Researcher: This site asks a binder to satisfy a cluster of acidic side chains, a nearby arginine and a nonpolar patch all at once. It belongs to a bacterial addiction module toxin of the HicA family, and the binder is an antibody Fv.

Target: MPKLPHLSGAAVVKALEKLGFVKVRQSGSHVIMRRGSKGCVVPMHGEVKVGTLAGLLRQADISPDEFIAVL

Starting design: VH: QVQLQQSGPRLVRPSQTLSLTCAISGDSVSARAFYWNWIRQSPSRGLEWLGYTGLLSSQRNDYAVSVKSRITVNPDTSRNQFTLQLNSVTPEDTALYYCARRKIGLPLEYWGQGTLVTVSS VL: QSALTQPASVSGSPGQSITISCTGTSSDVGNLDGVSWYQQHPDKAPKVLLYYDSKRASGVSSRFSGSKSGNTASLTISGLQAEDQADYHCSSEASFRRYVFGGGTKLTVL

This is the structural model for those sequences.
Amino acid sequence: MPKLPHLSGAAVVKALEKLGFVKVRQSGSHVIMRRGSKGCVVPMHGEVKVGTLAGLLRQADISPDEFIAVL
Amino acid sequence: QVQLQQSGPRLVRPSQTLSLTCAISGDSVSARAFYWNWIRQSPSRGLEWLGYTGLLSSQRNDYAVSVKSRITVNPDTSRNQFTLQLNSVTPEDTALYYCARRKIGLPLEYWGQGTLVTVSS
Amino acid sequence: QSALTQPASVSGSPGQSITISCTGTSSDVGNLDGVSWYQQHPDKAPKVLLYYDSKRASGVSSRFSGSKSGNTASLTISGLQAEDQADYHCSSEASFRRYVFGGGTKLTVL
């Protein structure tokens, strides 16, 4: 598995937008993103823990390699 | 600059295996940024996506349900190409076959010239 | 049967605007995820016009615009020109890496 970088929540959102996800709602410190039947919740922290990033990518059905390719 | 050049037979008999090749110039078939796709087109079915090969997903290949039991798409790094094999063809597999490159985050931008394959006895 | 429904044909006169619809036919396949539009002239491969519902591909005229509402995507061609006469296909990225296509629409410019 490729190593996931340390990113802010804002950077994660921007990368997901490059993959066709859109913000559907923001609730406090969390942004809910969707692409059709797939979605995830991005915590808008200054740094998203790598384990949290890996988890939200799995829910979004995005591989780490696909995510890294758009950074 | 990127070009996809197709080759393969134009006539295949029923029950045989259809094999097509897509040669790539200006890119590498092993580049991590791409999915390499096959699409076909017929008057009765229109455009129909068949499957891909690529390195970005843990599932290196995926195929359309309609052909999944009969299809294989493989890269060939030594010749910088990828291939389609479709087993046990019938006349319903008669179509214009295209290869196409997809860069993640972008649509199917680069297409081969197309190969018309007729399946008949 | 296509998972995405398009009208078989549309027509318009030079200078007019026309709209081509693309509607999902089931919840499993017709989610209209990442809608793309392709133009195909006779004996040519499809050429992408729009992707992710409304983004124009490089070099594509702003006369082509896209939108999506509910389970219907639309391609609008404004300032219709003779060279716009072609077949137009919509597609959806079912499950991100998979594609489904509409049946295609023949545009005639009269």

H: and L: mark the antibody's heavy and light chains, each numbered sequentially, and unprefixed residues are the target's. How do the two meet?

Modeller: The structures and binding effects discussed here are all computed, not measured. The heavy chain mainly faces the helical residues L19, D65 and E66. The light chain also reaches L19 and E66, along with R35 on a strand and G20, G36 and D61 in loops. Each variant is made from the current lead and compared with it.

Researcher: What does H:G105→N + L:N31→S do?

Modeller: H:G105, in CDR-H3, grazes K18 and L19, while L:N31, in CDR-L1, brushes S37. The variant scores far below the starting design and has no reliable placement. Such light contacts explain little, though the glycine may allow a tight fit or loop shape that asparagine cannot.

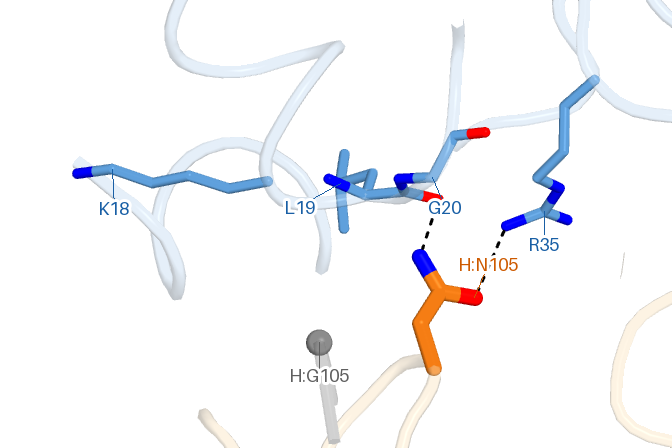
H:G105→N near K18, L19, G20 and R35, with the old side chain gray, the new one orange and target residues blue. The close-ups each come from a single predicted structure, whose polar contacts are dashed; a bond that most other predictions lack is treated as absent in the text.

Researcher: And H:I104→R + L:D33→G?

Modeller: H:I104 rests against L19 and E66, and L:D33 hydrogen-bonds to the G36 backbone. The pair is predicted to diminish binding sharply, leaving the complex uncertain. Arginine probably suits the nonpolar L19 poorly, and glycine has no side chain to make that bond.

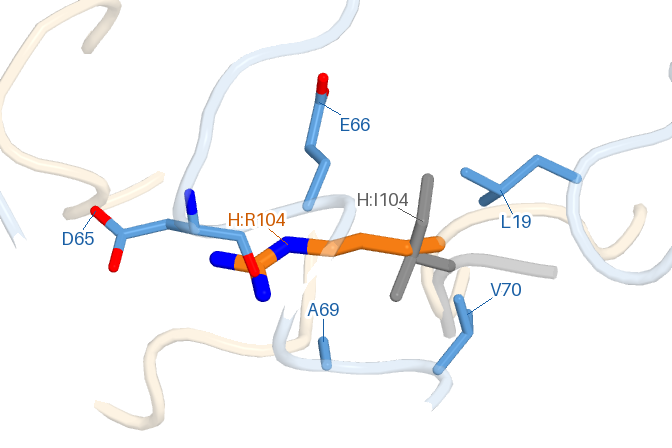
H:I104→R laid onto the earlier pose, near L19, E66 and A69.

Researcher: How about H:L56→Y + L:F96→E?

Modeller: H:L56, in CDR-H2, lies against D65 and E66 and has a backbone hydrogen bond with S63. L:F96, in CDR-L3, covers L19, R35 and E66. This variant is far inferior by the score, with no dependable pose. Glutamate may be repelled by E66, and tyrosine may crowd the helix.

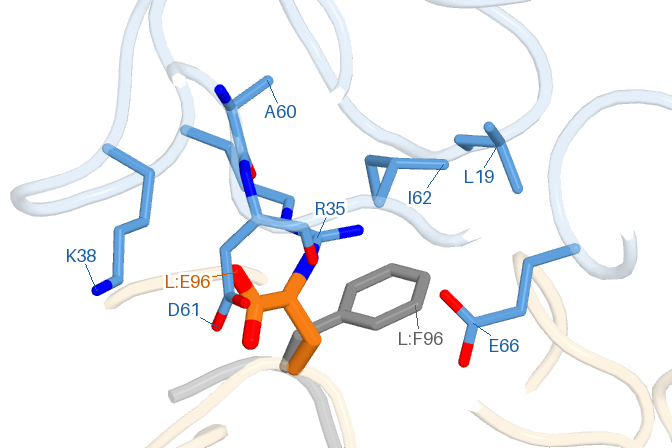
L:F96→E near L19, R35, D61 and E66.

Researcher: What happens with H:R32→K + H:L56→R?

Modeller: H:R32, in CDR-H1, forms a salt bridge with D65, which H:L56 also touches. The variant is less likely to bind, by the model, and its position is unresolved. Extra positive charge is apparently not enough at this acidic helix, where side-chain shape may matter too.

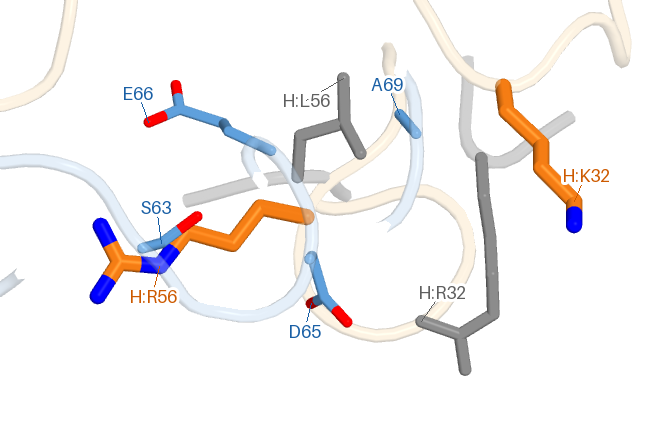
H:R32→K + H:L56→R beside S63, D65, E66 and A69.

Researcher: And H:R32→Y + L:F96→P?

Modeller: These replace the arginine paired with D65 and the ring over L19, R35 and E66. The result scores far below the starting design, which remains the current lead. No clear pose emerges. Tyrosine cannot form the salt bridge, and proline could distort CDR-L3.

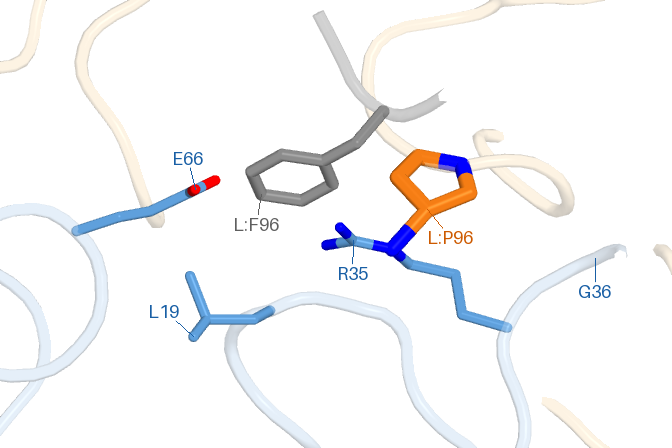
L:F96→P near L19, R35, G36 and E66.

Researcher: What about H:A33→V + L:F96→M?

Modeller: H:A33, in CDR-H1, has no consistent target contact, and L:F96 spans L19, R35 and E66. The pair is predicted to boost binding, so it becomes the current lead. Valine just reaches A69, while methionine keeps L19 and R35 but leaves E66. A flexible nonpolar chain may fit better there, or the valine may help; their effects are not separated here.

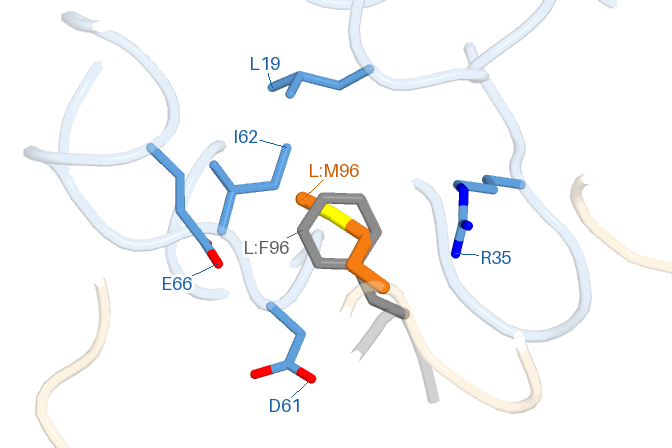
L:F96→M among L19, R35, D61, I62 and E66.

Researcher: From there, how does H:L56→G + L:M96→F fare?

Modeller: The leucine contacts D65 and E66, and the methionine L19 and R35. The variant scores below the current lead. Glycine retains only the backbone bond with S63, and phenylalanine meets R35 and I62. Some heavy-chain contacts appear, but H:I104 and L:Y52 leave L19, and L:D33 loses its bond to G36. Poorer coverage of L19 may contribute.

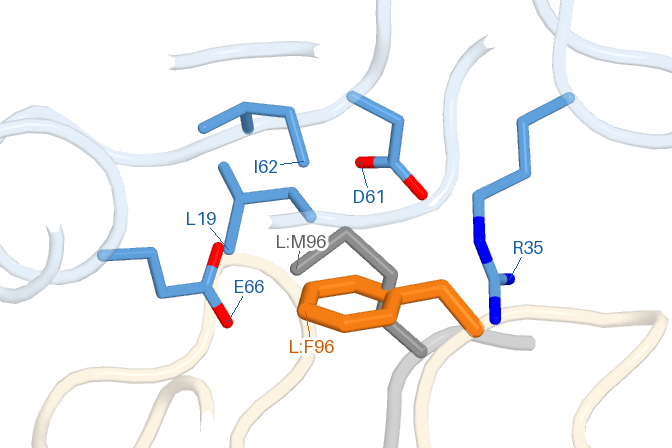
L:M96→F near L19, R35, I62 and E66.

Researcher: What does the model make of H:I104→K + L:E93→R?

Modeller: H:I104 sits on L19 and E66, and L:E93, in CDR-L3, forms a salt bridge with R35. Binding is predicted to diminish greatly, and no trustworthy complex results. The charge reversal probably sets arginine against arginine, while lysine brings charge to a nonpolar contact.

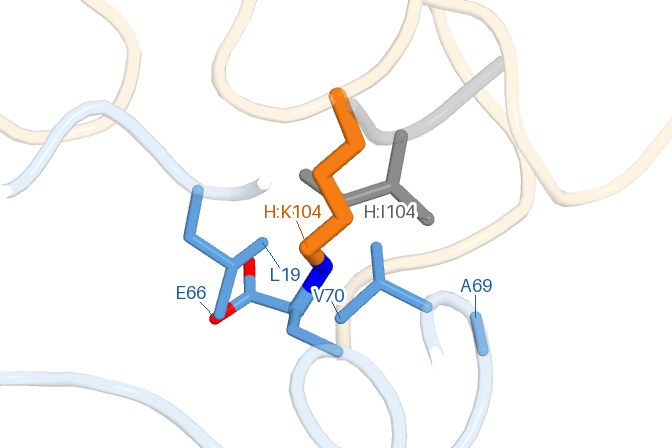
H:I104→K beside L19, E66, A69 and V70.

Researcher: And H:L56→A + L:M96→F?

Modeller: Again the old residues are the leucine on D65 and E66 and the methionine on L19 and R35. This variant is inferior by the score. Alanine keeps just the S63 backbone bond, phenylalanine touches L19, R35, I62 and E66, and H:I104 trades L19 for A69. Removing the leucine's packing with nothing in its place may be costly, although the phenylalanine could share the blame.

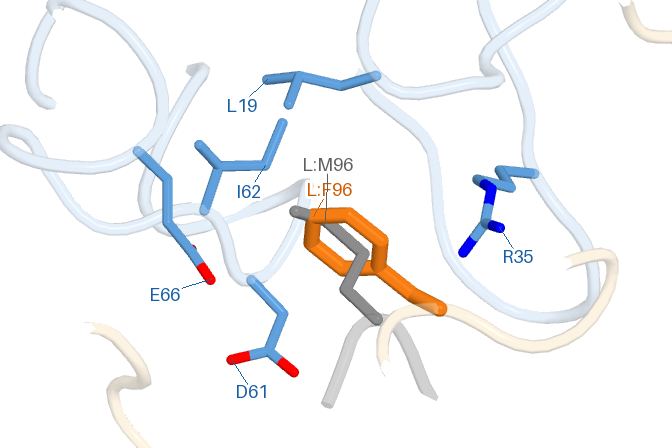
L:M96→F with L19, R35, D61, I62 and E66.

Researcher: What about L:D33→H + L:Y52→Q?

Modeller: L:D33 bonds to the G36 backbone, and L:Y52, in CDR-L2, lies over L19 and G20. The variant scores far below the current lead. Histidine still touches G36 but makes no hydrogen bond, and glutamine exchanges the ring's packing for a bond to the K18 backbone. That seems poor compensation for covering the exposed surface around a glycine.

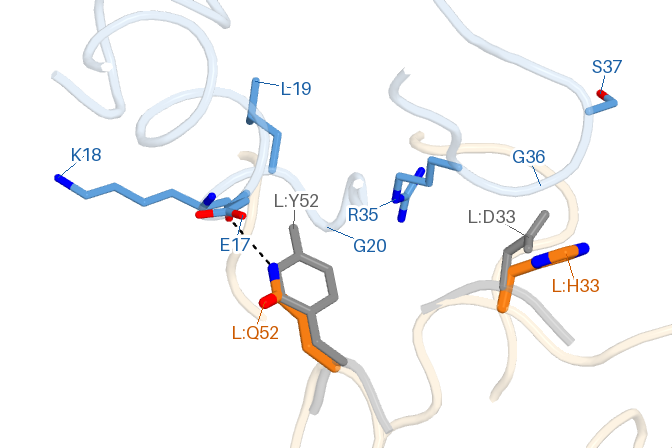
L:D33→H + L:Y52→Q near K18, L19, G20, G36 and S37.

Researcher: How does H:I104→P + L:E93→D compare?

Modeller: The isoleucine touches L19 and E66, and the glutamate pairs with R35. By the model, this variant is less likely to bind. Aspartate keeps the salt bridge and adds a backbone hydrogen bond with R35, while proline contacts E66 and A69. However, both that position and L:Y52 lose L19, and L:D33 loses its G36 bond, which plausibly outweighs the gains.

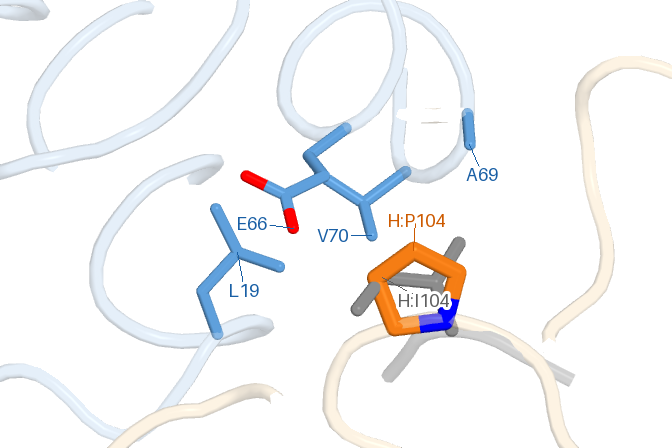
H:I104→P beside L19, E66, A69 and V70.

Researcher: And L:D33→K + L:Y52→T?

Modeller: The aspartate holds the G36 backbone, and the tyrosine covers L19 and G20. This pair is far inferior by the score and cannot be placed with confidence. Lysine's length and charge may be awkward near R35, and threonine is probably too short to stand in for the ring.

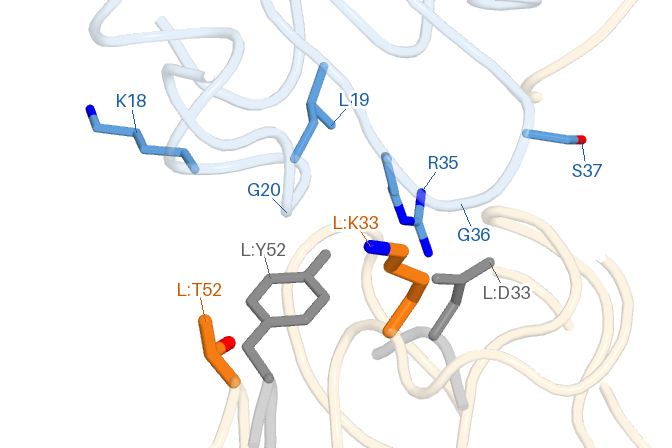
L:D33→K + L:Y52→T near L19, G20, R35 and G36.

Researcher: What follows from L:E93→P + L:M96→F?

Modeller: Both old residues engage R35, the glutamate by charge and the methionine by packing that extends to L19. The model makes this variant much less likely to bind, with no settled pose. Phenylalanine permits a defined complex in other designs, so suspicion falls on proline, which removes the charge and constrains the backbone.

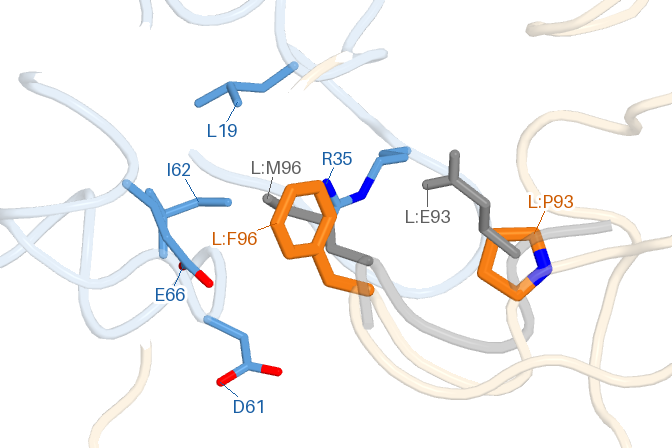
L:E93→P + L:M96→F near L19, R35, I62 and E66.

Researcher: And L:Y52→S + L:E93→W?

Modeller: L:Y52 covers L19 and G20, and L:E93 pairs with R35. The variant scores far below the current lead, and its binding geometry is uncertain. Serine probably leaves the patch uncovered, while tryptophan offers R35 bulk in place of an opposite charge.

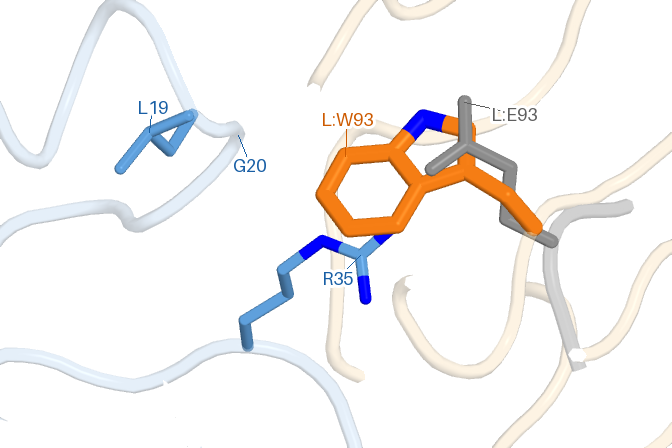
L:E93→W laid onto the earlier pose, near L19, G20 and R35.

Researcher: What about L:S95→G + L:R97→K?

Modeller: In CDR-L3, L:S95 only skims R35, whereas L:R97 forms salt bridges with D61 and E66 and bonds to the D61 backbone. The pair is predicted to diminish binding greatly. Glycine makes no lasting contact, and lysine holds only E66. Other contacts shift, with H:L56 losing S63 and E66. Arginine's broad guanidinium group likely spans partners that lysine cannot, though glycine may also loosen the loop.

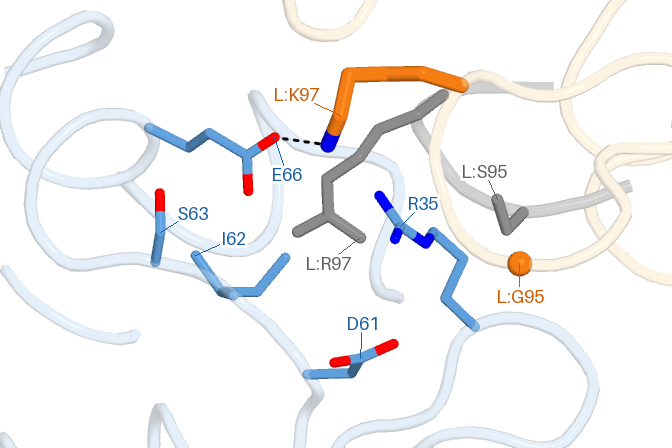
L:S95→G + L:R97→K near R35, D61, S63 and E66.

Researcher: How does H:R60→K + L:G34→V do?

Modeller: Neither H:R60, in CDR-H2, nor L:G34, in CDR-L1, touches the target consistently. The variant is superior by the score and becomes the current lead. Valine now lies against R35, and L:D33 moves its hydrogen bond from G36 to S37. The lysine has no stable contact, and H:R102 comes close to the like-charged R35. Valine's packing, perhaps along the arginine's nonpolar stem, is a plausible reason, but neither replacement is tested alone.

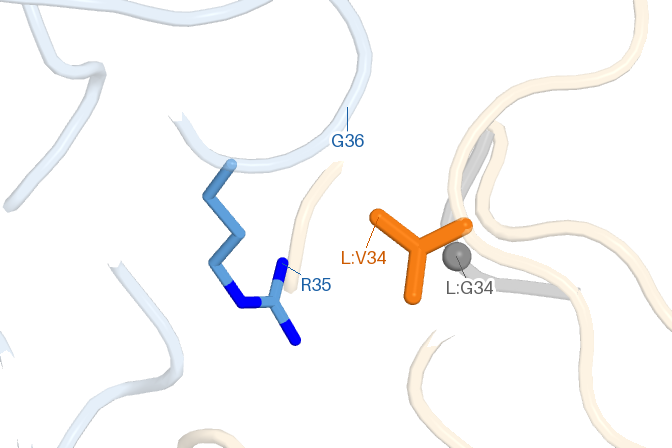
L:G34→V beside R35 and G36, with the old binder laid onto the new pose.

Researcher: And H:G54→W + H:L56→A?

Modeller: Both lie in CDR-H2, where H:G54 makes no regular contact and H:L56 rests on D65 and E66. This variant scores above the current lead and takes its place. Tryptophan packs against D65 and E66, alanine touches D65, and H:K60 gains a salt bridge with D65. The large ring may take over the leucine's role while alanine makes room, which would explain why the same alanine fares differently without it.

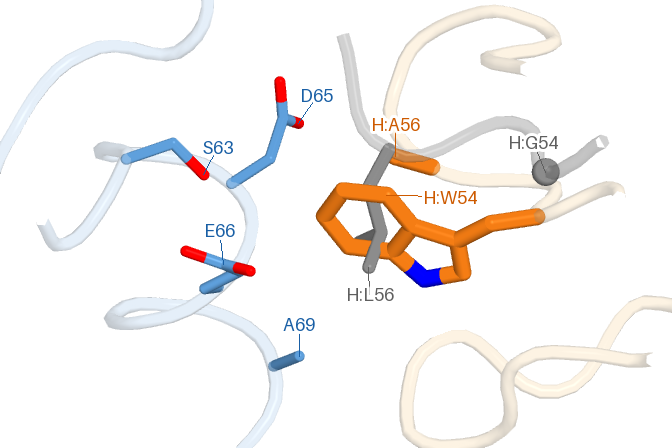
H:G54→W + H:L56→A beside S63, D65, E66 and A69.

Researcher: What does L:M96→R + L:R97→L do?

Modeller: In the current lead, L:M96 leans on R35, and L:R97 bridges D61 and E66. The variant scores below it and is not kept. Neither new residue holds a target contact, and H:G105 loses a backbone bond with R35, although H:I104 gains V70. Leucine cannot pair with the acids, and the new arginine is probably repelled by R35.

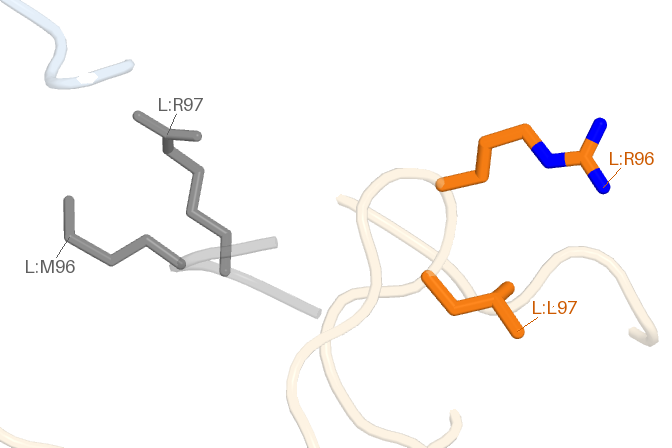
L:M96→R + L:R97→L, with the old binder laid onto the new pose.

Researcher: Which design comes out best overall?

Modeller: The one carrying H:A33→V + H:G54→W + H:L56→A + H:R60→K + L:G34→V + L:F96→M. It scores far above the start, and its interface is predicted with confidence.

Final design: VH: QVQLQQSGPRLVRPSQTLSLTCAISGDSVSARVFYWNWIRQSPSRGLEWLGYTWLASSQKNDYAVSVKSRITVNPDTSRNQFTLQLNSVTPEDTALYYCARRKIGLPLEYWGQGTLVTVSS VL: QSALTQPASVSGSPGQSITISCTGTSSDVGNLDVVSWYQQHPDKAPKVLLYYDSKRASGVSSRFSGSKSGNTASLTISGLQAEDQADYHCSSEASMRRYVFGGGTKLTVL

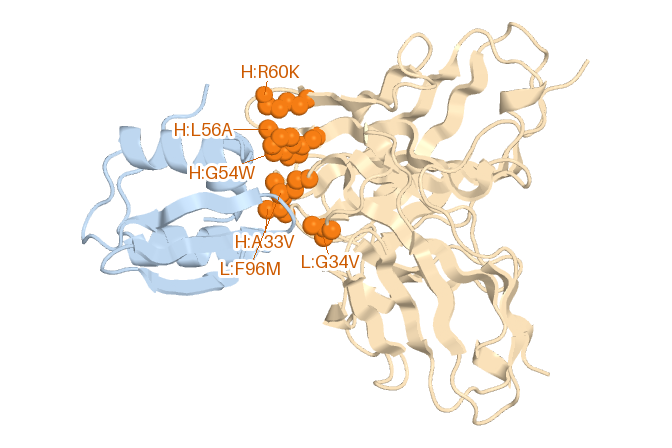
The final complex, with the target pale blue, the binder pale orange and side chains that differ from the start as orange spheres.

Researcher: So what does this target want from a binder?

Modeller: The predictions favor well-placed charge partners with packing beside them. R35 takes an acid at L:93, flanked by nonpolar L:V34 and L:M96. D61 and E66 take arginine at L:97, with H:Y35 hydrogen-bonding to E66. Along the acidic helix, the favored arrangement is bulky H:W54 beside small H:A56, with H:K60 paired to D65 and H:V33 against A69. L19 and G20 suit the nonpolar H:I104 and aromatic L:Y52, while the G36–S37 loop suits hydrogen bonding from L:D33.

The predictions argue against putting charge at H:104 or L:96, removing the acid at L:33 or L:93, shrinking L:Y52, replacing H:G105 or L:R97, or introducing proline at the CDR3 positions tried. Because the replacements come in pairs, each of these single-position lessons is an inference. Every favored pair keeps the salt bridges from CDR-L3 and enlarges a small, previously idle residue into a hydrophobic one that reaches the target.